Designing a minibinder against a Streptomyces Wbl-type protein

The chemical problem at this site is how to grip a mostly helical surface where alanines and serines, which offer little to hold, lie among histidines and long, charged side chains. The target is a 4Fe-4S Wbl-type domain-containing protein from Streptomyces, and the binder has 66 residues and three helices. Every structure here is computed, and every effect on binding is a prediction, not a measurement.

The target sequence is MTSEPPLDTLRLPSDALPLPSPEDVTDGQSRGASCVWCGHGPLSTDAVVDLGTRKNPLGGSWFPRACPHCVTARAHRALSAHASMCEQCVDEAARCETGSALQQLVRESRR

The starting binder is MKKKRKKITEEEEREFEKLLEEYRKKLKEEHGLEDEEILEEIEEIVREVFRRFGALQFIRWLLENL

Structure prediction before any mutation:
């Protein structure tokens, strides 16, 4: 049995979405100036999803942000990947906690 | 965990492809996802769910709820 890695793992609302390591992103991605996944930037102030302040294992903090369509893409991928491993979620999607969290993330990212 | 795989009929495959095309359009038009590689990655995972379970309900749920 293993502990969860809570401090380096996405929590609210992106807890269900794995982030790249802060060591593997550019300085702009780490500062939140460009999308943490696609690297495009500068991010629009009207259409950005803040993924929260995170701890960097090497010290300090980093501030991942993402464009809404990358969040949407990642949420869709994660939802379907989860469903590929969980037949109950395919049959009863409304009862899947992971699926519900990802659905909410998708809806929030549209705004 | 995988249960018994349902046999997928030719008609189900055609319906799935039609729904997948609608989903791709929704991603482009409602969510602004225009990158072909991203779209293909999403579609591939959705195809995996369909192939594993033969269930059209999942892609229909995606279209209705996202």
């Amino acid at each position: 049995m293993t502990s969860e890695p809570p401090l380096d793992t996405l929590r609210l609302p992106s807890d269900a979405l794995p982030l790249p390591s802060p060591e593997d992103v550019t300085d702009g991605q780490s500062r939140g100036a460009s999308c943490v996944w696609c690297g495009h930037g500068p991010l629009s102030t009207d259409a950005v999803v803040d993924l929260g302040t995170r701890k960097n294992p090497l010290g300090g903090s980093w501030f991942p942000r993402a464009c809404p369509h990358c969040v949407t893409a990642r949420a869709h991928r994660a939802l379907s990947a989860h469903a590929s491993m969980c037949e109950q979620c395919v049959d009863e999607a409304a009862r899947c906690e992971t699926g519900s969290a990802l659905q909410q993330l998708v809806r929030e990212s549209r705004r | 965990m995988k249960k018994k795989r349902k046999k997928i009929t030719e008609e189900e495959e055609r319906e799935f492809e039609k729904l997948l095309e609608e989903y791709r359009k929704k991603l482009k038009e409602e969510h602004g996802l225009e990158d072909e590689e991203i779209l293909e990655e999403i579609e591939e995972i959705v195809r995996e769910v369909f192939r594993r379970f033969g269930a059209l309900q999942f892609i229909r749920w995606l279209l209705e709820n996202l």

Each mutant is made from the best design so far, the incumbent, and compared with it. Substitutions are always in the binder.

According to the structural model, Gln57Asn leaves binding to the target essentially unaffected. Neither amide makes steady contact with the target from this spot in helix 3, so shortening the side chain probably matters little. The starting design remains the incumbent.

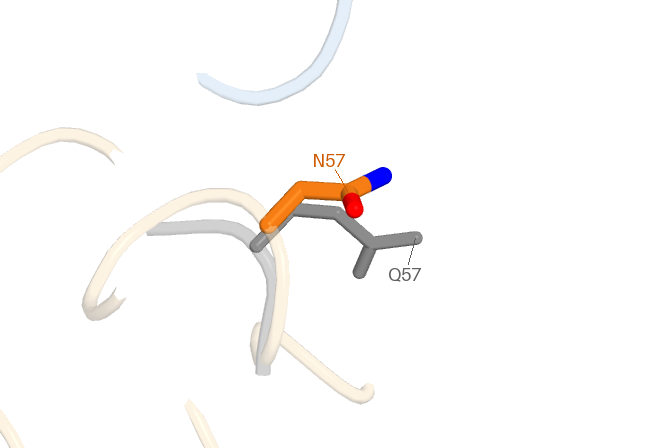
Gln57Asn, with no target residue close enough to draw; in the close-ups the old side chain is gray, the new one orange and target residues blue. Throughout, dashed lines are the polar contacts of just the one model drawn; the text goes by what most predictions agree on, which may be fewer bonds.

Against the target, Phe58Ser makes for a much worse predicted binder. The phenylalanine, also in helix 3, lies against the target's Ser80 and Ala83, and without it the model cannot place the binder reliably. Such small target residues probably leave a space that a ring fills and serine cannot.

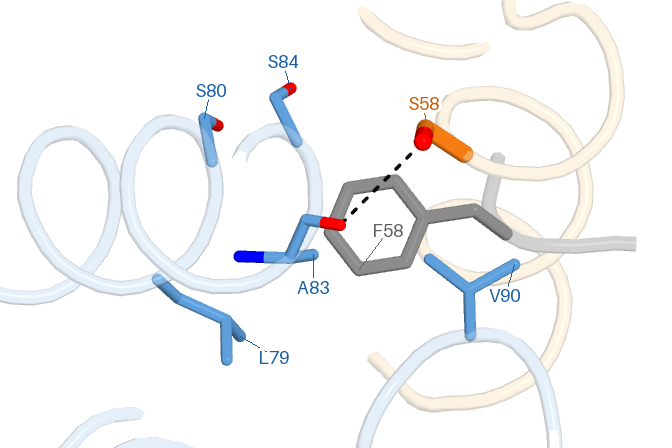
Phe58Ser beside target residues Leu79, Ser80, Ala83, Ser84 and Val90.

With Tyr23Gly + Glu41Gln, the modelled complex seems far more loosely bound. Tyr23 in helix 1 touches and hydrogen-bonds to the target's His76, while Glu41 in helix 2 forms a salt bridge with the target's Arg77. Glycine removes the ring and glutamine the charge, and no dependable pose survives. Either loss could be responsible.

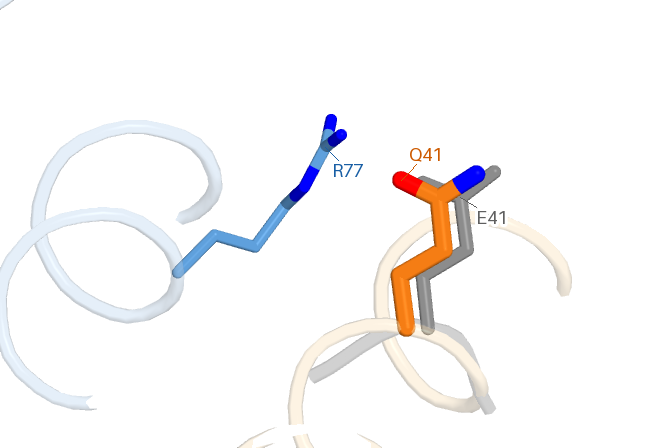
Glu41Gln, placed on the earlier design's pose, with target Arg77.

In the structural model, Phe53Ile decreases binding to the target. From helix 2, the phenylalanine spreads over the target's Ser84, Glu87 and Val90, whereas the mutant's placement is uncertain. Isoleucine is also hydrophobic, so the likely problem is that a short, branched chain cannot cover the same surface.

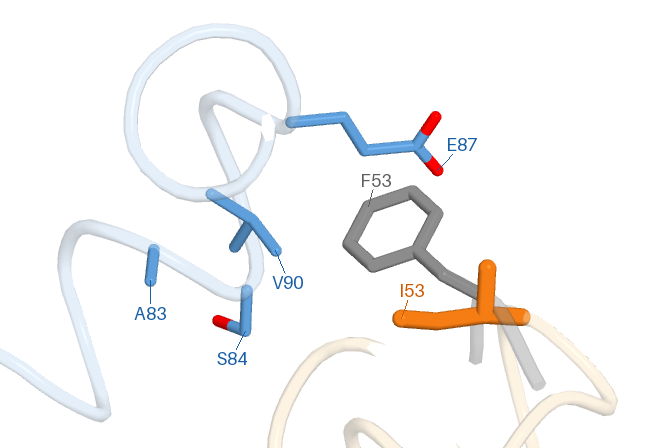
Phe53Ile near target residues Ala83, Ser84, Glu87 and Val90.

Glu30Met is predicted to make a worse binder. Glu30 in helix 1 pairs with the target's Arg110, and neutral methionine cannot replace that salt bridge. The lost attraction is a plausible cause, though the model offers no trustworthy pose in which to check.

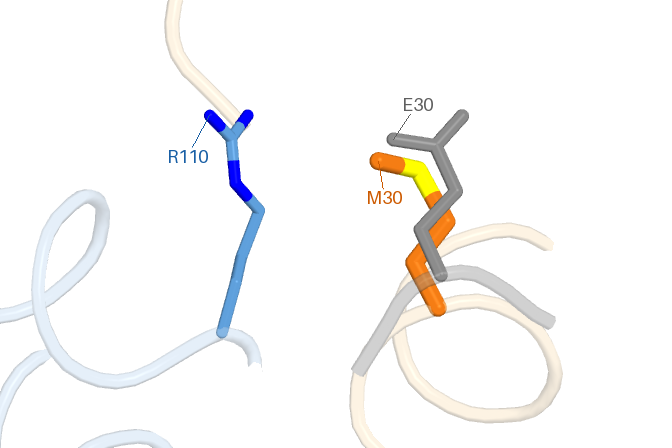
Glu30Met with target Arg110.

With Leu27Phe + Ile38Gln, the computed complex seems much looser. Leu27 in helix 1 rests on the target's His76, and Ile38 in helix 2 only grazes the target's Ala73. The mutant has no settled binding position. Crowding by the ring or polarity from the glutamine could be the cause, and the pair cannot tell us which.

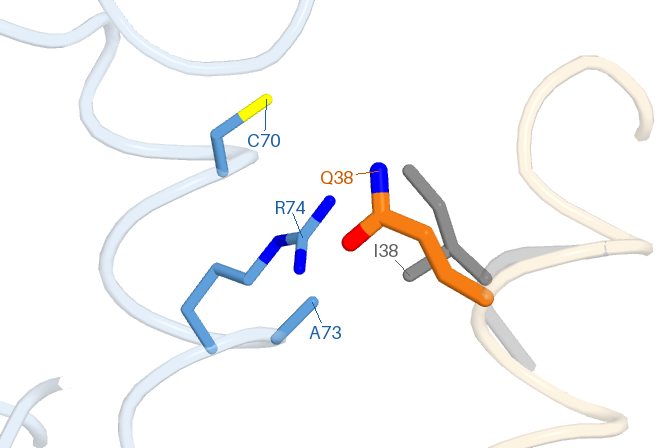
Ile38Gln near target residues Cys70, Ala73 and Arg74.

According to the model, Ile45Val increases binding to the target. Isoleucine in helix 2 touches the target's Arg77, Ser80 and Ala81, while valine keeps only Ser80 and Ala81. The binder's Leu33 and Glu41 also lose packing against the target's His69 and Arg77, respectively. The smaller side chain may let the helices sit together more easily, but the contacts alone do not explain the gain. This mutant becomes the incumbent.

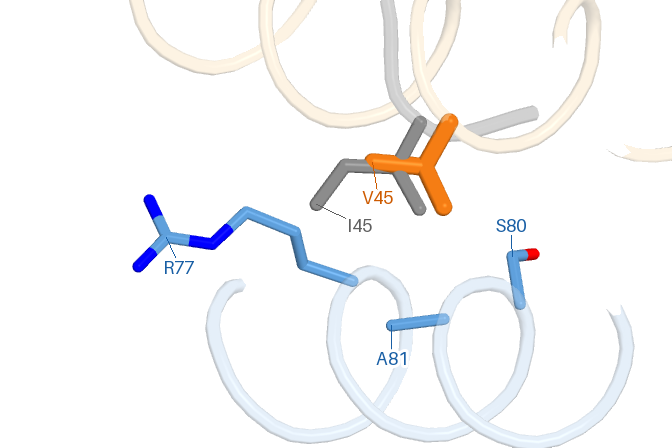
Ile45Val with target residues Arg77, Ser80 and Ala81.

Against the target, Phe58His makes for a better binder in the prediction. In the incumbent, phenylalanine touches the target's Ser80, Ala83 and Val90. Histidine gives up Val90, keeps the others and adds a hydrogen bond to Ser80. Elsewhere, the binder's Leu33 regains the target's His69, and its Val49 reaches Ser80. Unlike the serine tried earlier, histidine retains a flat ring while offering a polar partner, which probably suits this partly polar patch. His58 is carried forward.

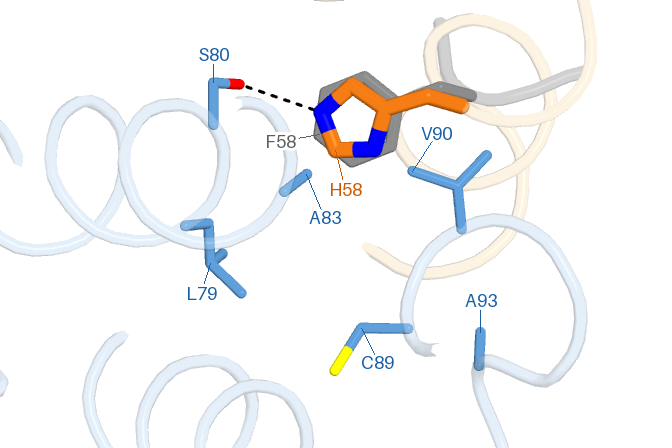
Phe58His among target residues including Leu79, Ser80, Ala83 and Val90.

With Leu27Asn, the predicted complex seems far more loosely bound, and its arrangement becomes unclear. Asparagine is close to leucine in size but polar, which suggests that the target's His76 is better served by a hydrocarbon surface here.

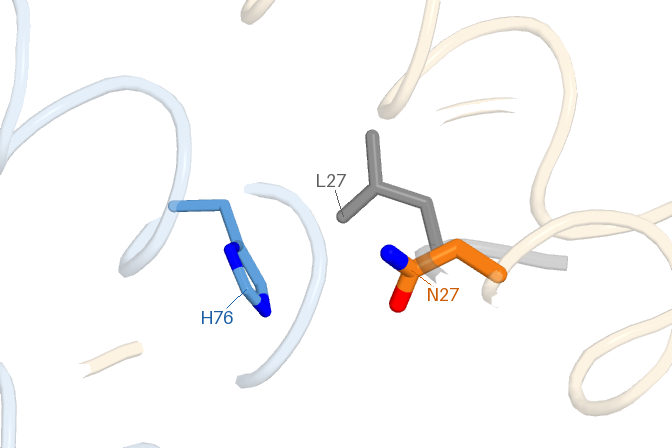
Leu27Asn, placed on the earlier design's pose, with target His76.

According to the structural model, Glu41Lys sharply decreases binding. The salt bridge to the target's Arg77 gives way to a positive charge aimed at another positive charge, and no reliable pose emerges. Lost attraction and added repulsion probably both contribute.

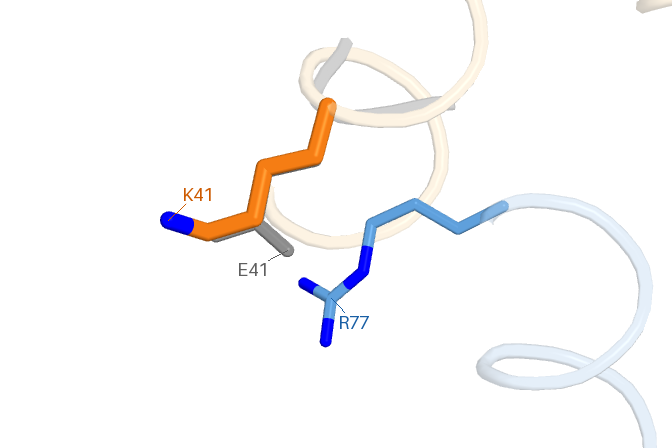
Glu41Lys, placed on the earlier design's pose, with target Arg77.

Leu66Val makes for a better predicted binder. The binder's last residue, just beyond helix 3, trades contact with the target's Leu79 and Gln103 for Val106, while keeping His76 and a backbone hydrogen bond to Arg110. The binder's Leu62 takes over against Leu79, although Tyr23 stops packing against His76 and Val49 leaves Ser80. The compact valine may let this end of the chain settle more comfortably. It joins the incumbent.

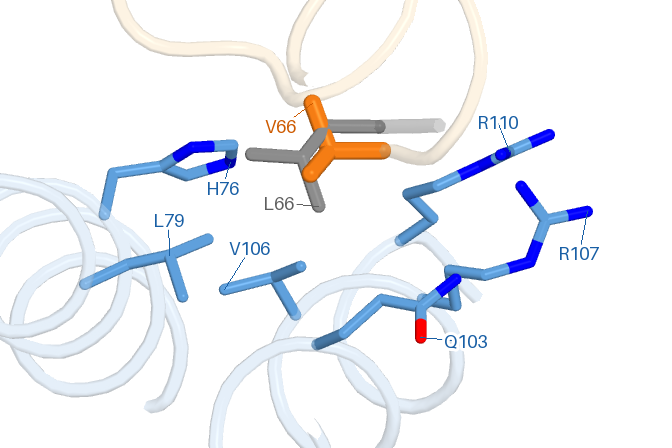
Leu66Val with target residues including His76, Leu79, Val106 and Arg110.

With Glu48Lys + Phe53Tyr, the modelled complex seems more tightly bound. In helix 2, Glu48 only brushes the target's Ser84, and lysine finds no lasting partner. Tyrosine preserves the ring's contacts with the target's Ser84, Glu87 and Val90, drops Cys86, and adds hydrogen bonds to the backbone of Ala83 and Ser84. Farther away, the binder's His31 gains hydrogen bonds to the target's Ser109 and Val106 backbone, while Val66 leaves His76. The tyrosine hydroxyl is an appealing explanation, but neither substitution is tested alone. Both are kept.

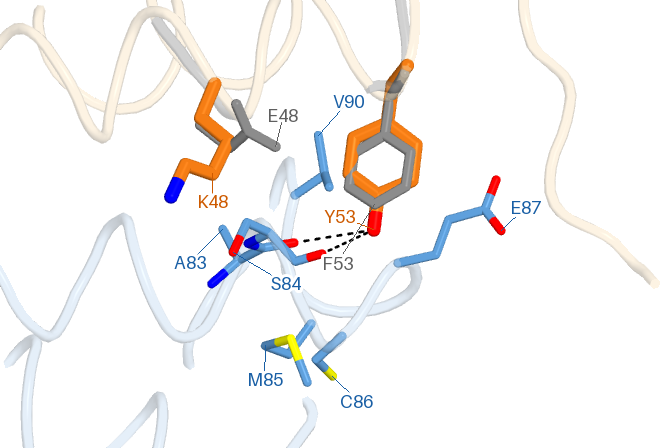
Phe53Tyr and Glu48Lys, with target residues including Ala83, Ser84, Glu87 and Val90.

In the structural model, Tyr53Arg greatly decreases binding. Arginine touches only the target's Val90, losing the backbone hydrogen bonds and the packing against Ser84 and Glu87, and the binder's Val49 comes off Ala83. No salt bridge forms with Glu87, despite the opposite charges. Together with the isoleucine result, this suggests that the position needs an aromatic ring.

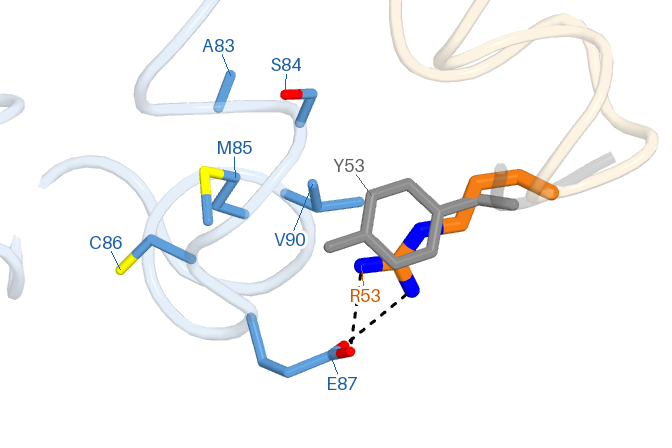
Tyr53Arg with target residues including Ala83, Ser84, Glu87 and Val90.

Against the target, Leu27Lys is expected to make a much worse binder. Leucine's contact with the target's His76 is exchanged for a flexible, charged chain, and the model finds no convincing arrangement. As with asparagine, the likely cost is putting a polar group where nonpolar packing is needed.

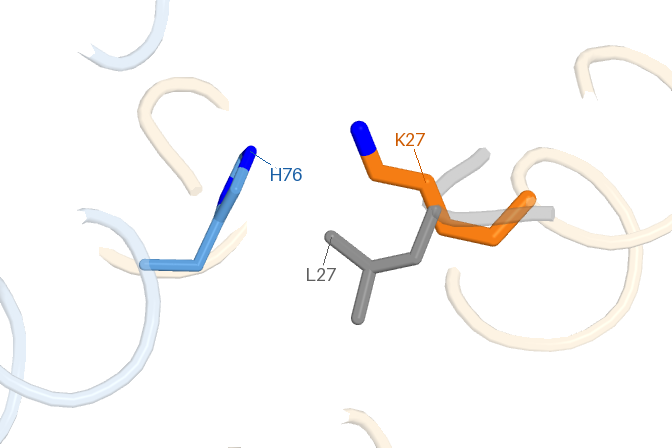
Leu27Lys, placed on the earlier design's pose, with target His76.

With Leu33Gln, the computed complex seems far more loosely bound. From the loop between helices 1 and 2, leucine covers the target's Thr72, Ala73 and His76. The mutant cannot be positioned with confidence, perhaps because an amide is costly to bury against these residues without a hydrogen-bonding partner.

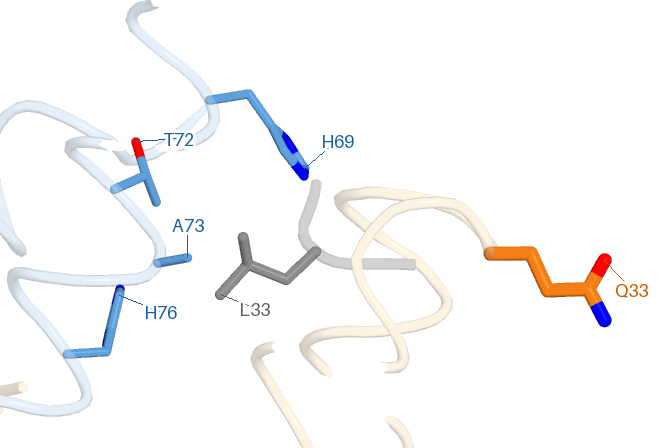
Leu33Gln, placed on the earlier design's pose, with target His69, Thr72, Ala73 and His76.

According to the model, His58Tyr decreases binding to the target. In the incumbent, histidine now packs against the target's Ser80, Ala83 and Val90, and hydrogen-bonds to both Ser80 and the Val90 backbone. Tyrosine keeps all of this except the bond to Val90, and the binder's Tyr23 and Val66 even regain packing against His76. The missing bond or the longer ring may outweigh those gains, and His58 stays.

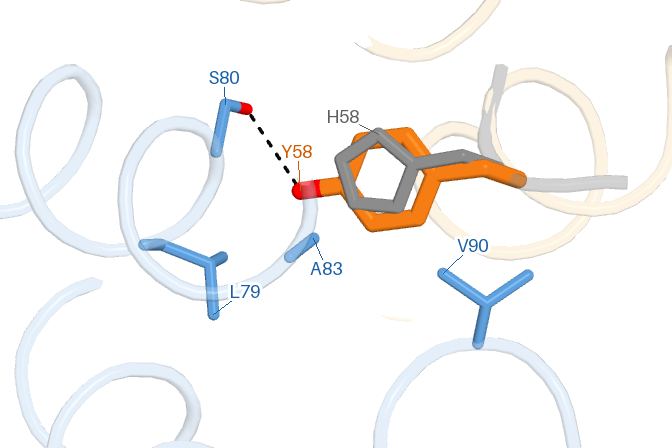
His58Tyr with target residues Leu79, Ser80, Ala83 and Val90.

The best design overall carries Ile45Val + Glu48Lys + Phe53Tyr + Phe58His + Leu66Val. It is predicted to bind far better than the start, and its interface is modelled with confidence.

Its sequence is MKKKRKKITEEEEREFEKLLEEYRKKLKEEHGLEDEEILEEIEEVVRKVFRRYGALQHIRWLLENV

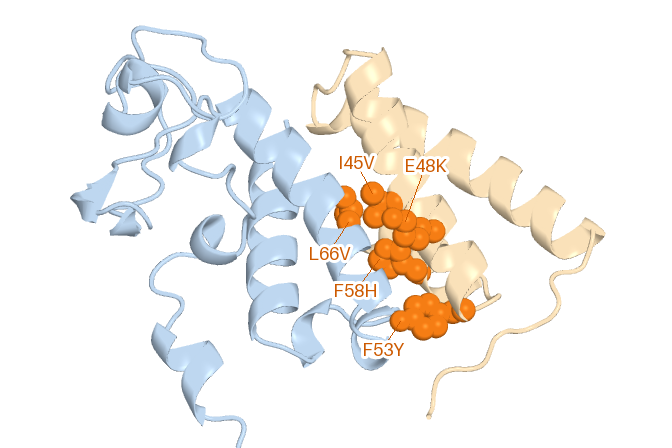
The whole final complex, with the target pale blue, the binder pale orange and side chains that differ from the start as orange spheres.

What the predictions favor against this target is nonpolar cover around its His76 and well-fitted rings along its stretch from Ser80 to Val90. On the binder, that means leucine at 27 and 33, histidine at 58, and an aromatic ring at 53, where the best design's tyrosine also bonds to the target's backbone. Compact valines are preferred at 45 and 66. Tyr23, His31 and Trp61 also contribute to the modelled interface, though none is tested alone.

The predictions also favor glutamate at binder position 41, opposite the target's Arg77, and at 30, although the final model shows Glu30 bonding through its backbone to the target's Arg111 instead of forming the original salt bridge. They argue against polar replacements for the leucines at 27 and 33, a positive charge at 41, losing the ring at 53 or 58, and enlarging the histidine at 58 to tyrosine.